Nanobody variants against small ribosomal subunit protein uS15

The target is small ribosomal subunit protein uS15: MDQSERSAVIEEYRTHEGDSGSSEVQIALLTARIAELTEHLREHKHDHSSRRGLLKMVGQRRRLLNYLNSEDVNRYREIISKLGLRK

The starting nanobody, numbered sequentially along its chain, is: EVQLVESGGGVVQPGGSLRLSCAASGFTVKWALMYWYRQAAGIERELIASINVHGRTKYVDSVKGRFTISRDNSENTMYLQMNSLRAEDTGLYYCAALALTGVDSSVHDYWGQGTLVTVSS

All structures and outcomes below are predictions from a structural model, plausible but untested by experiment.

Round 1 makes the replacements Trp31Leu/His54Phe. In CDR1, Trp31 lies against target Val9, Tyr13, Thr31, Ala32 and Leu83 and hydrogen-bonds to Tyr13. In CDR2, His54 touches target Met1, Glu5 and Glu36, hydrogen-bonding to the last. The pair comes out behind in the prediction, so the starting design remains the template, the best design so far. The variant cannot be placed reliably on the target, perhaps because leucine cannot cover the same surface as the broad indole ring.

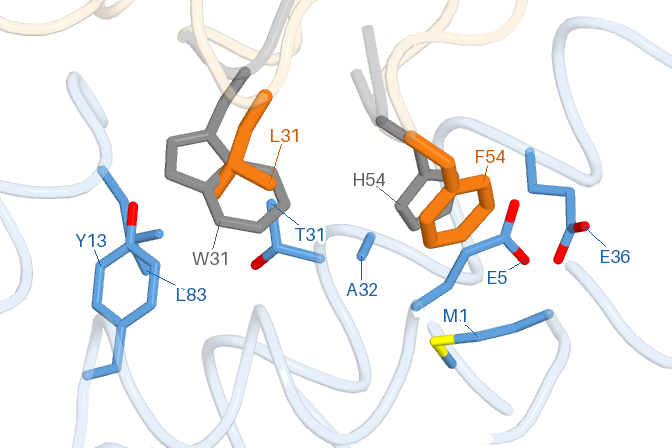
Trp31Leu/His54Phe, with old side chains in gray, new ones in orange and target residues, including Tyr13, Glu36 and Leu83, in blue. Each close-up shows one of several predicted models, with close polar atoms joined by dashes; a bond that most other predictions lack is treated as absent in the text.

Round 2 tries His54Phe/Leu100Phe. His54 has its bond to target Glu36, while Leu100 in CDR3 rests on target Ile34 and Ala35. This combination is expected to help and becomes the template. Phe54 loses the bond but keeps its neighbors and adds target Ala32, and Phe100 adds target Thr38. Salt bridges also appear from binder Lys58 to target Glu43 and from binder Asp109 to target Arg42. Broader nonpolar packing may contribute, though this round does not separate the replacements.

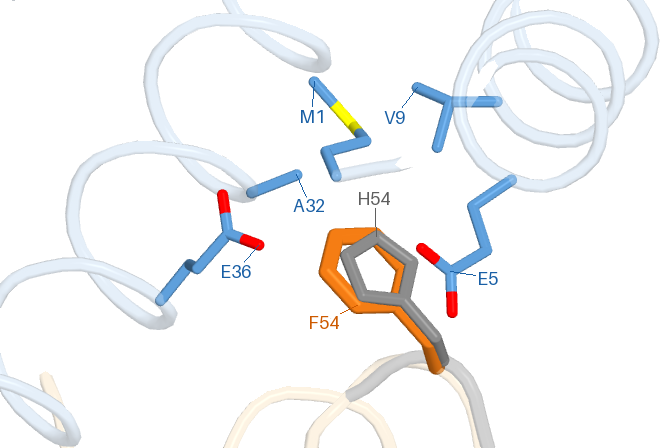
His54Phe beside target Met1, Glu5, Val9, Ala32 and Glu36.

Round 3 tests Trp31Leu alone, removing the ring that bonds to target Tyr13 and covers Thr31, Ala32 and Leu83. The variant falls far behind in the prediction. No dependable binding arrangement emerges, which suggests that the tryptophan anchors the nanobody.

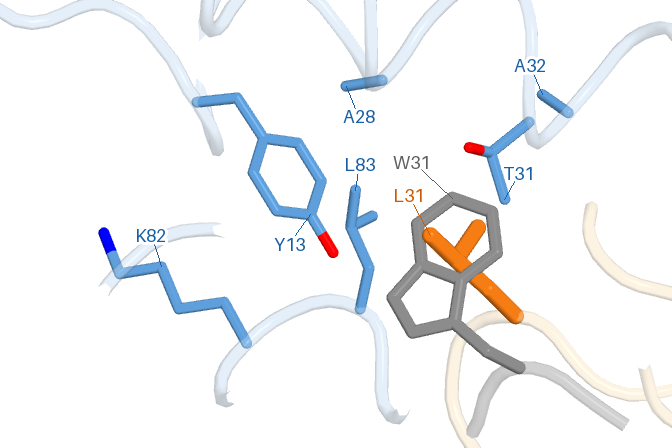
Trp31Leu among target Tyr13, Thr31, Ala32 and Leu83.

Round 4 introduces Thr28Gln/Leu33Tyr in CDR1, where Thr28 grazes target Gly84 and Leu33 leans on target Glu39. The replacements are expected to hurt badly and are dropped. The model finds no convincing placement. Tyrosine may be too bulky against the target helix, but there are no contacts to confirm this or to clear the glutamine.

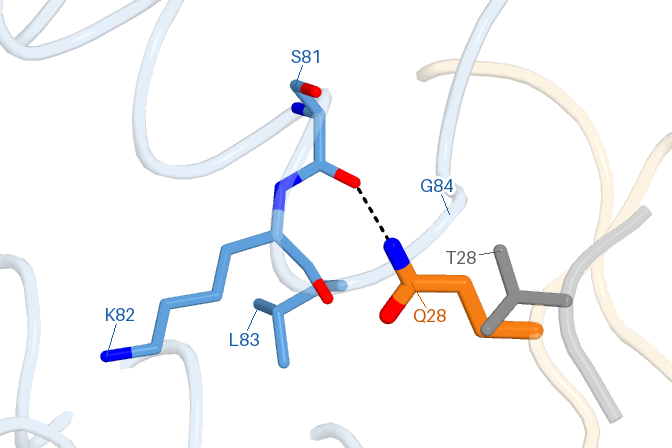
Thr28Gln near target Ser81, Lys82, Leu83 and Gly84.

Round 5 makes Lys58Tyr, at the CDR2 residue that pairs with target Glu43. It comes out behind the template in the prediction. Tyr58 has no lasting contact with the target, and a new hydrogen bond from binder Ser105 to target Arg61 apparently fails to make up for the lost charge pair.

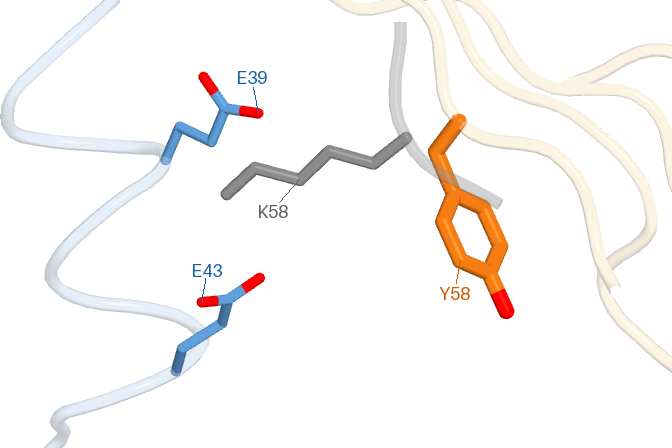
Lys58Tyr with target Glu39 and Glu43.

Round 6 tries Phe54Asn/Gly102Glu. Phe54 sits against target Met1, Glu5, Ala32 and Glu36, and Gly102 in CDR3 only brushes target Arg61, Leu85 and Arg86. The prediction puts this variant far behind. Its position on the target is uncertain, so the cause could be the missing aromatic surface, a charged side chain crowding the glycine's place, or both.

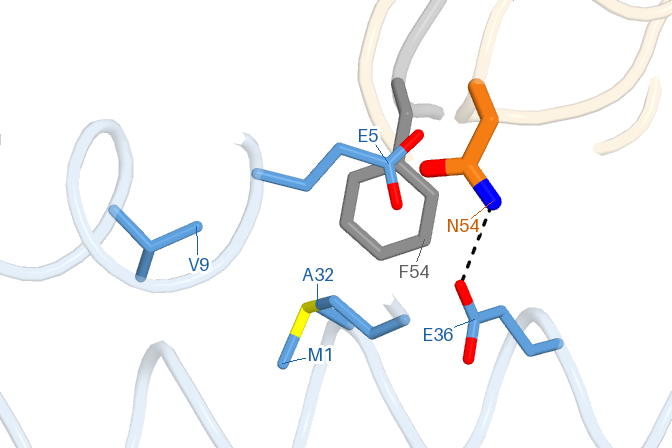
Phe54Asn beside target Met1, Glu5, Ala32 and Glu36.

Round 7, Trp31Ile/Phe54Val, replaces the ring beside target Tyr13 and Leu83 and the ring beside target Met1 and Glu5. This is expected to hurt greatly. Again no trustworthy complex results. Both new residues are hydrophobic, so size and flat shape probably matter at one or both sites.

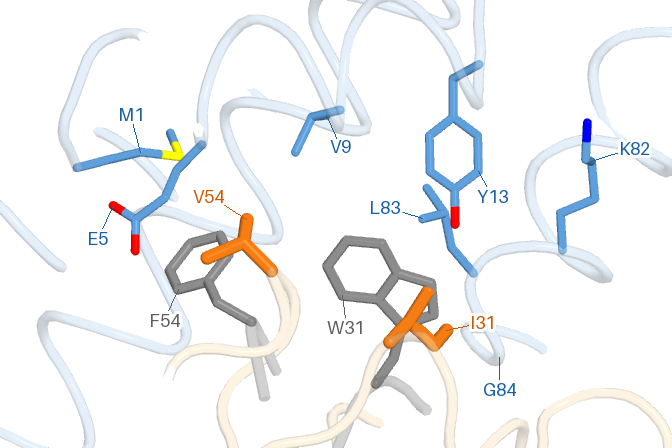
Trp31Ile/Phe54Val with target Met1, Glu5, Val9, Tyr13 and Leu83.

Round 8 makes Lys30Arg/Ser106Pro. Lys30 in CDR1 forms a salt bridge with target Glu12, and Ser106 in CDR3 has no stable partner on the target. The variant comes out far ahead in the prediction and is the new template. Arg30 keeps the bridge, and Pro106 likewise makes no regular contact. Binder Thr28, Trp31 and Leu33 gain packing against target Gly84, Val9 and Thr38 respectively, while binder Phe100 leaves Thr38 and binder Ser105 leaves target Val58. These shifts do not readily explain so large a gain. Arginine may hold the carboxylate better, or proline may stiffen the loop in a useful shape.

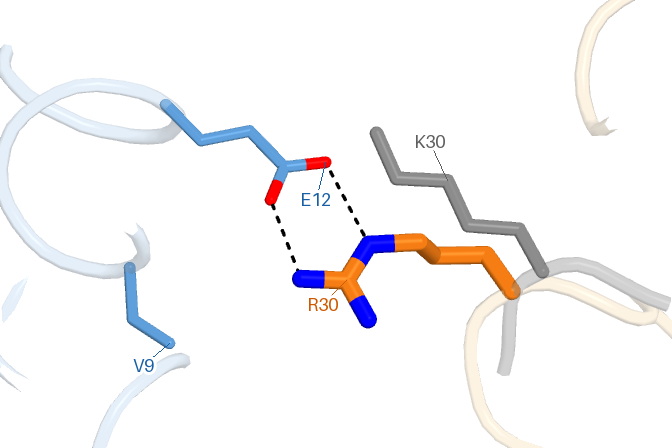
Lys30Arg with target Val9 and Glu12.

Round 9 applies Phe100Leu to a ring that now touches only target Ile34. The prediction is essentially level, and the template keeps Phe100. Leu100 contacts target Ala35 and Thr38 instead, and the binder loses its packing against target Gly84 and Val9. The two nonpolar residues seem interchangeable, hinting that Phe54 mattered more in round 2, although the background has since changed.

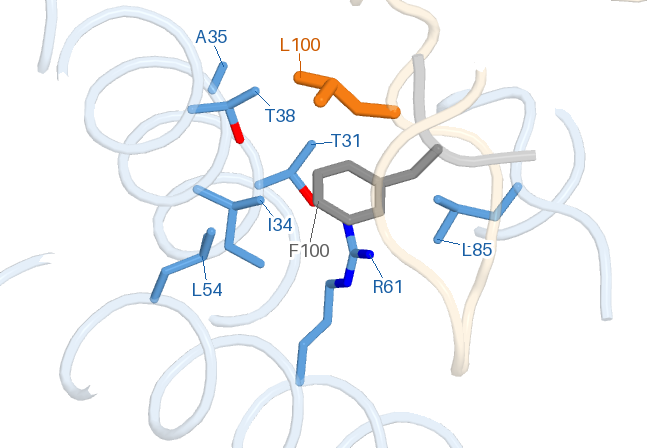
Phe100Leu among target Thr31, Ile34, Ala35, Thr38 and Arg61.

Round 10 tries Thr101Val/Gly102Leu in CDR3. Thr101 makes a backbone-to-backbone hydrogen bond with target Arg86, which Gly102 hardly reaches. The pair is expected to make little difference and is not kept. Val101 preserves the bond, as it needs no particular side chain. Leu102 adds packing against Arg86, possibly offset by the loss of a salt bridge from binder Asp104 to target Arg62.

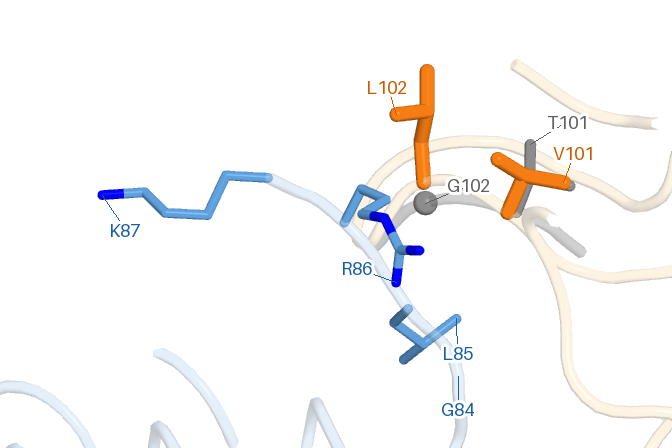
Thr101Val/Gly102Leu along target Gly84, Leu85, Arg86 and Lys87.

Round 11 makes Tyr35Phe/Phe54Tyr. Tyr35 in CDR1 both touches and hydrogen-bonds to target Arg42, and Phe54 covers target Met1, Glu5, Ala32 and Glu36. In the prediction, this variant comes out behind. Phe35 keeps the packing but loses the bond, Tyr54 adds a bond to Glu36, and binder Leu33 slips off target Thr38. The hydroxyl may be worth more at position 35 than at 54, but neither replacement is tested alone.

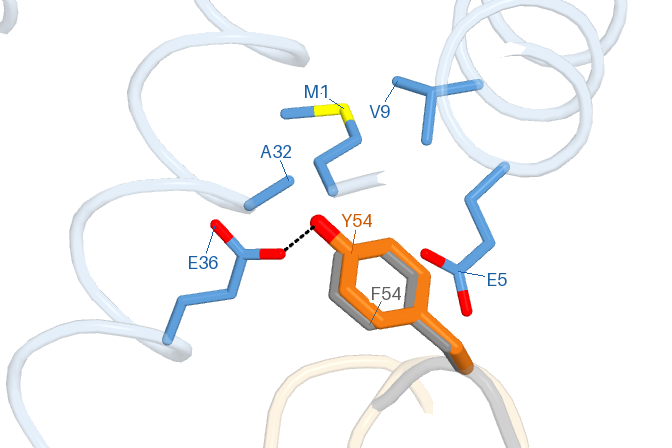
Phe54Tyr beside target Met1, Glu5, Ala32 and Glu36.

Round 12 tests Phe100Gln, at the ring resting on target Ile34. The replacement is expected to help and joins the template. Gln100 still touches Ile34 and adds hydrogen bonds to target Arg61 and the backbone of target Thr31. Its amide can both donate and accept, so it probably satisfies polar groups that neither leucine nor phenylalanine can.

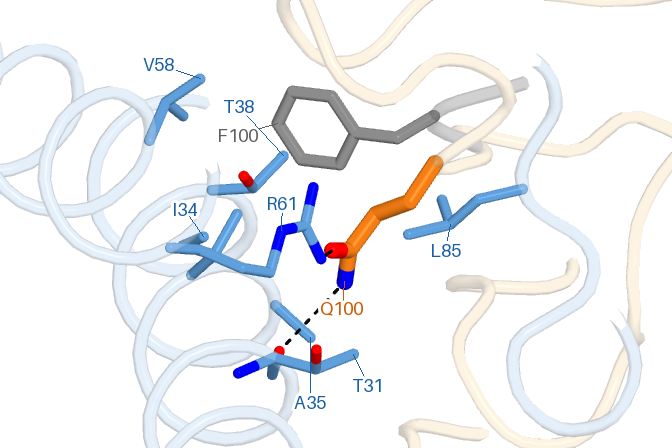
Phe100Gln among target Thr31, Ile34, Thr38 and Arg61.

Round 13 introduces Gly102Pro/Ser105Arg in CDR3. Gly102 lightly touches target Arg61, Leu85 and Arg86, and Ser105 skims target Val58. The pair lands behind in the prediction. Pro102 meets target Lys87, while Arg105 finds no steady partner. Binder Thr101 loses its backbone bond to Arg86, and binder Leu98 leaves target Thr38. Proline may bend the backbone out of register, though arginine could also be unwelcome near this basic surface.

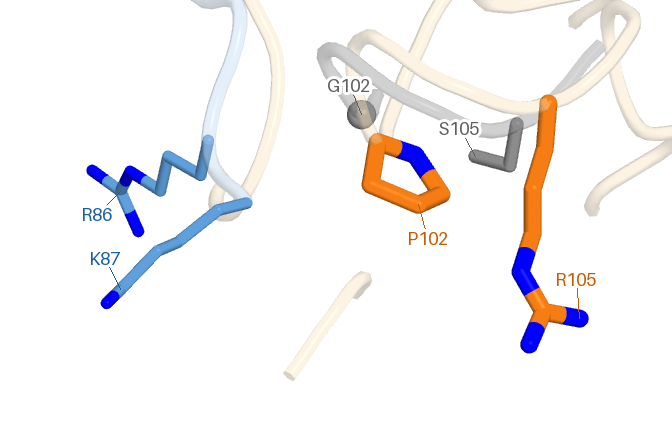
Gly102Pro/Ser105Arg with target Arg86 and Lys87.

Round 14 makes Trp31Phe, where the indole spans target Val9, Tyr13, Thr31, Ala32 and Leu83. This is expected to hurt, and Trp31 stays. Phe31 retains most of the packing but loses Val9 and the hydrogen bond to Tyr13. Binder Phe54 gains target Glu36, and binder Leu98 loses target Thr38. A smaller aromatic ring seems to do part of tryptophan's job, more than leucine manages.

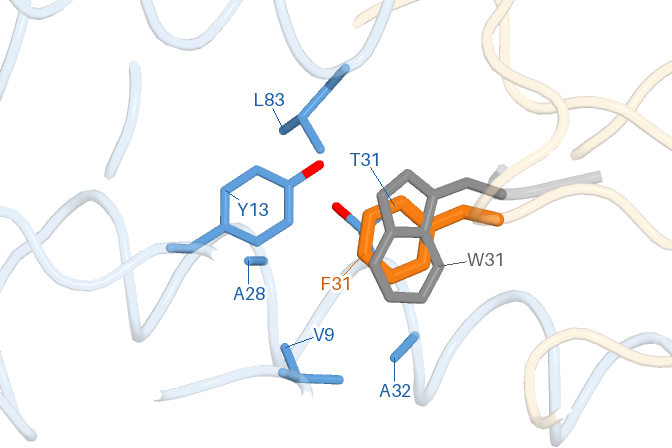
Trp31Phe among target Val9, Tyr13, Thr31, Ala32 and Leu83.

Round 15 tries Trp31Phe/Leu33Thr, changing the same tryptophan along with the leucine that lies across target Thr38 and Glu39. The prediction places it behind the template. Phe31 loses the same contacts as before, and Thr33 reaches only Glu39. Binder Asn52 lets go of Glu39 and binder Leu98 of Thr38, although binder Asp109 gains a bridge to target Arg42. Since Trp31Phe is unfavorable alone, the threonine's share is unclear.

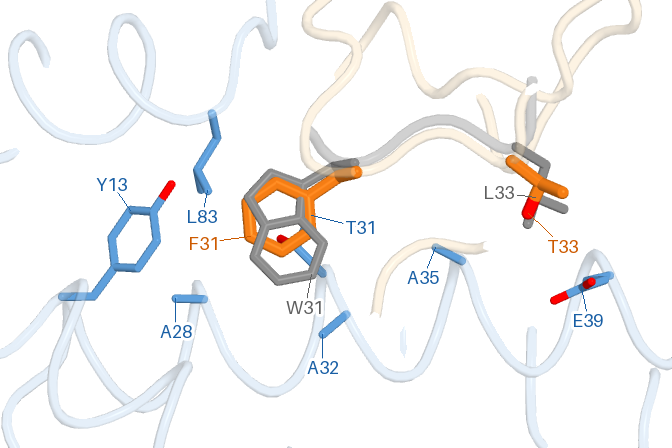
Trp31Phe/Leu33Thr with target Tyr13, Thr31, Ala35, Glu39 and Leu83.

Round 16 makes Asn52Phe/Thr101Ile. Asn52 in CDR2 touches and hydrogen-bonds to target Glu39, and Thr101 pairs with the backbone of target Arg86. The replacements are expected to hurt severely and are set aside. Ile101 keeps the backbone bond and adds packing. Phe52 touches Glu39 without bonding to it, and binder Arg56 loses its salt bridges to target Asp2 and Glu5. As valine is tolerated at 101 in round 10, a CDR2 disturbed by the bulky ring is the likelier cause.

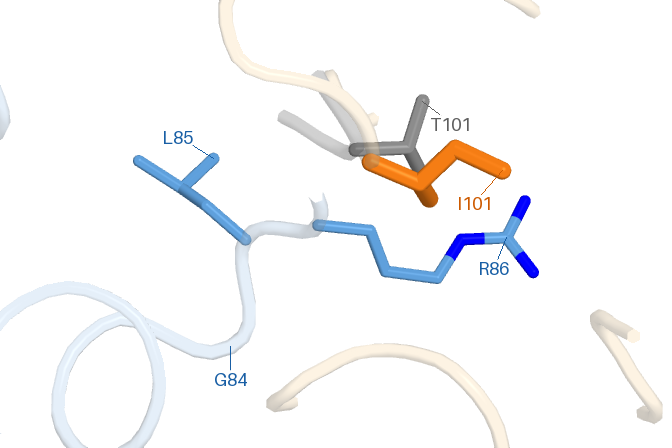
Thr101Ile beside target Gly84, Leu85 and Arg86.

The best design overall is the round 12 template, which carries Lys30Arg/His54Phe/Leu100Gln/Ser106Pro and comes out far ahead of the start in the prediction: EVQLVESGGGVVQPGGSLRLSCAASGFTVRWALMYWYRQAAGIERELIASINVFGRTKYVDSVKGRFTISRDNSENTMYLQMNSLRAEDTGLYYCAALAQTGVDSPVHDYWGQGTLVTVSS

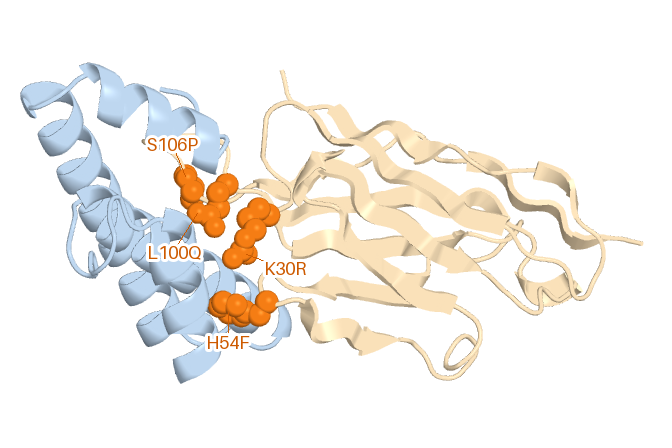
The final complex, with the target in pale blue, the binder in pale orange and side chains that differ from the start as orange spheres.

Against uS15, the predictions favor a binder with tryptophan at 31, covering the patch around target Tyr13 and Leu83, and phenylalanine at 54, against target Met1 and Ala32. At 100 they prefer glutamine, which combines packing with hydrogen bonds. Around these, positive side chains at binder positions 30, 56 and 58 meet the target's acidic residues, Asn52 and Leu33 hold target Glu39, and Tyr35 lies against target Arg42. Arg30 and Pro106 are favored as a pair, their separate contributions unknown. At 101, the backbone bond to target Arg86 appears to matter more than the side chain.

The predictions argue most directly against shrinking the binder's Trp31 or giving up the Lys58 salt bridge. On the weaker evidence of paired replacements, they also discourage small residues at 54, bulky rings at 33 or 52, moving the hydroxyl from 35 to 54, glutamate at 102, and proline at 102 together with arginine at 105.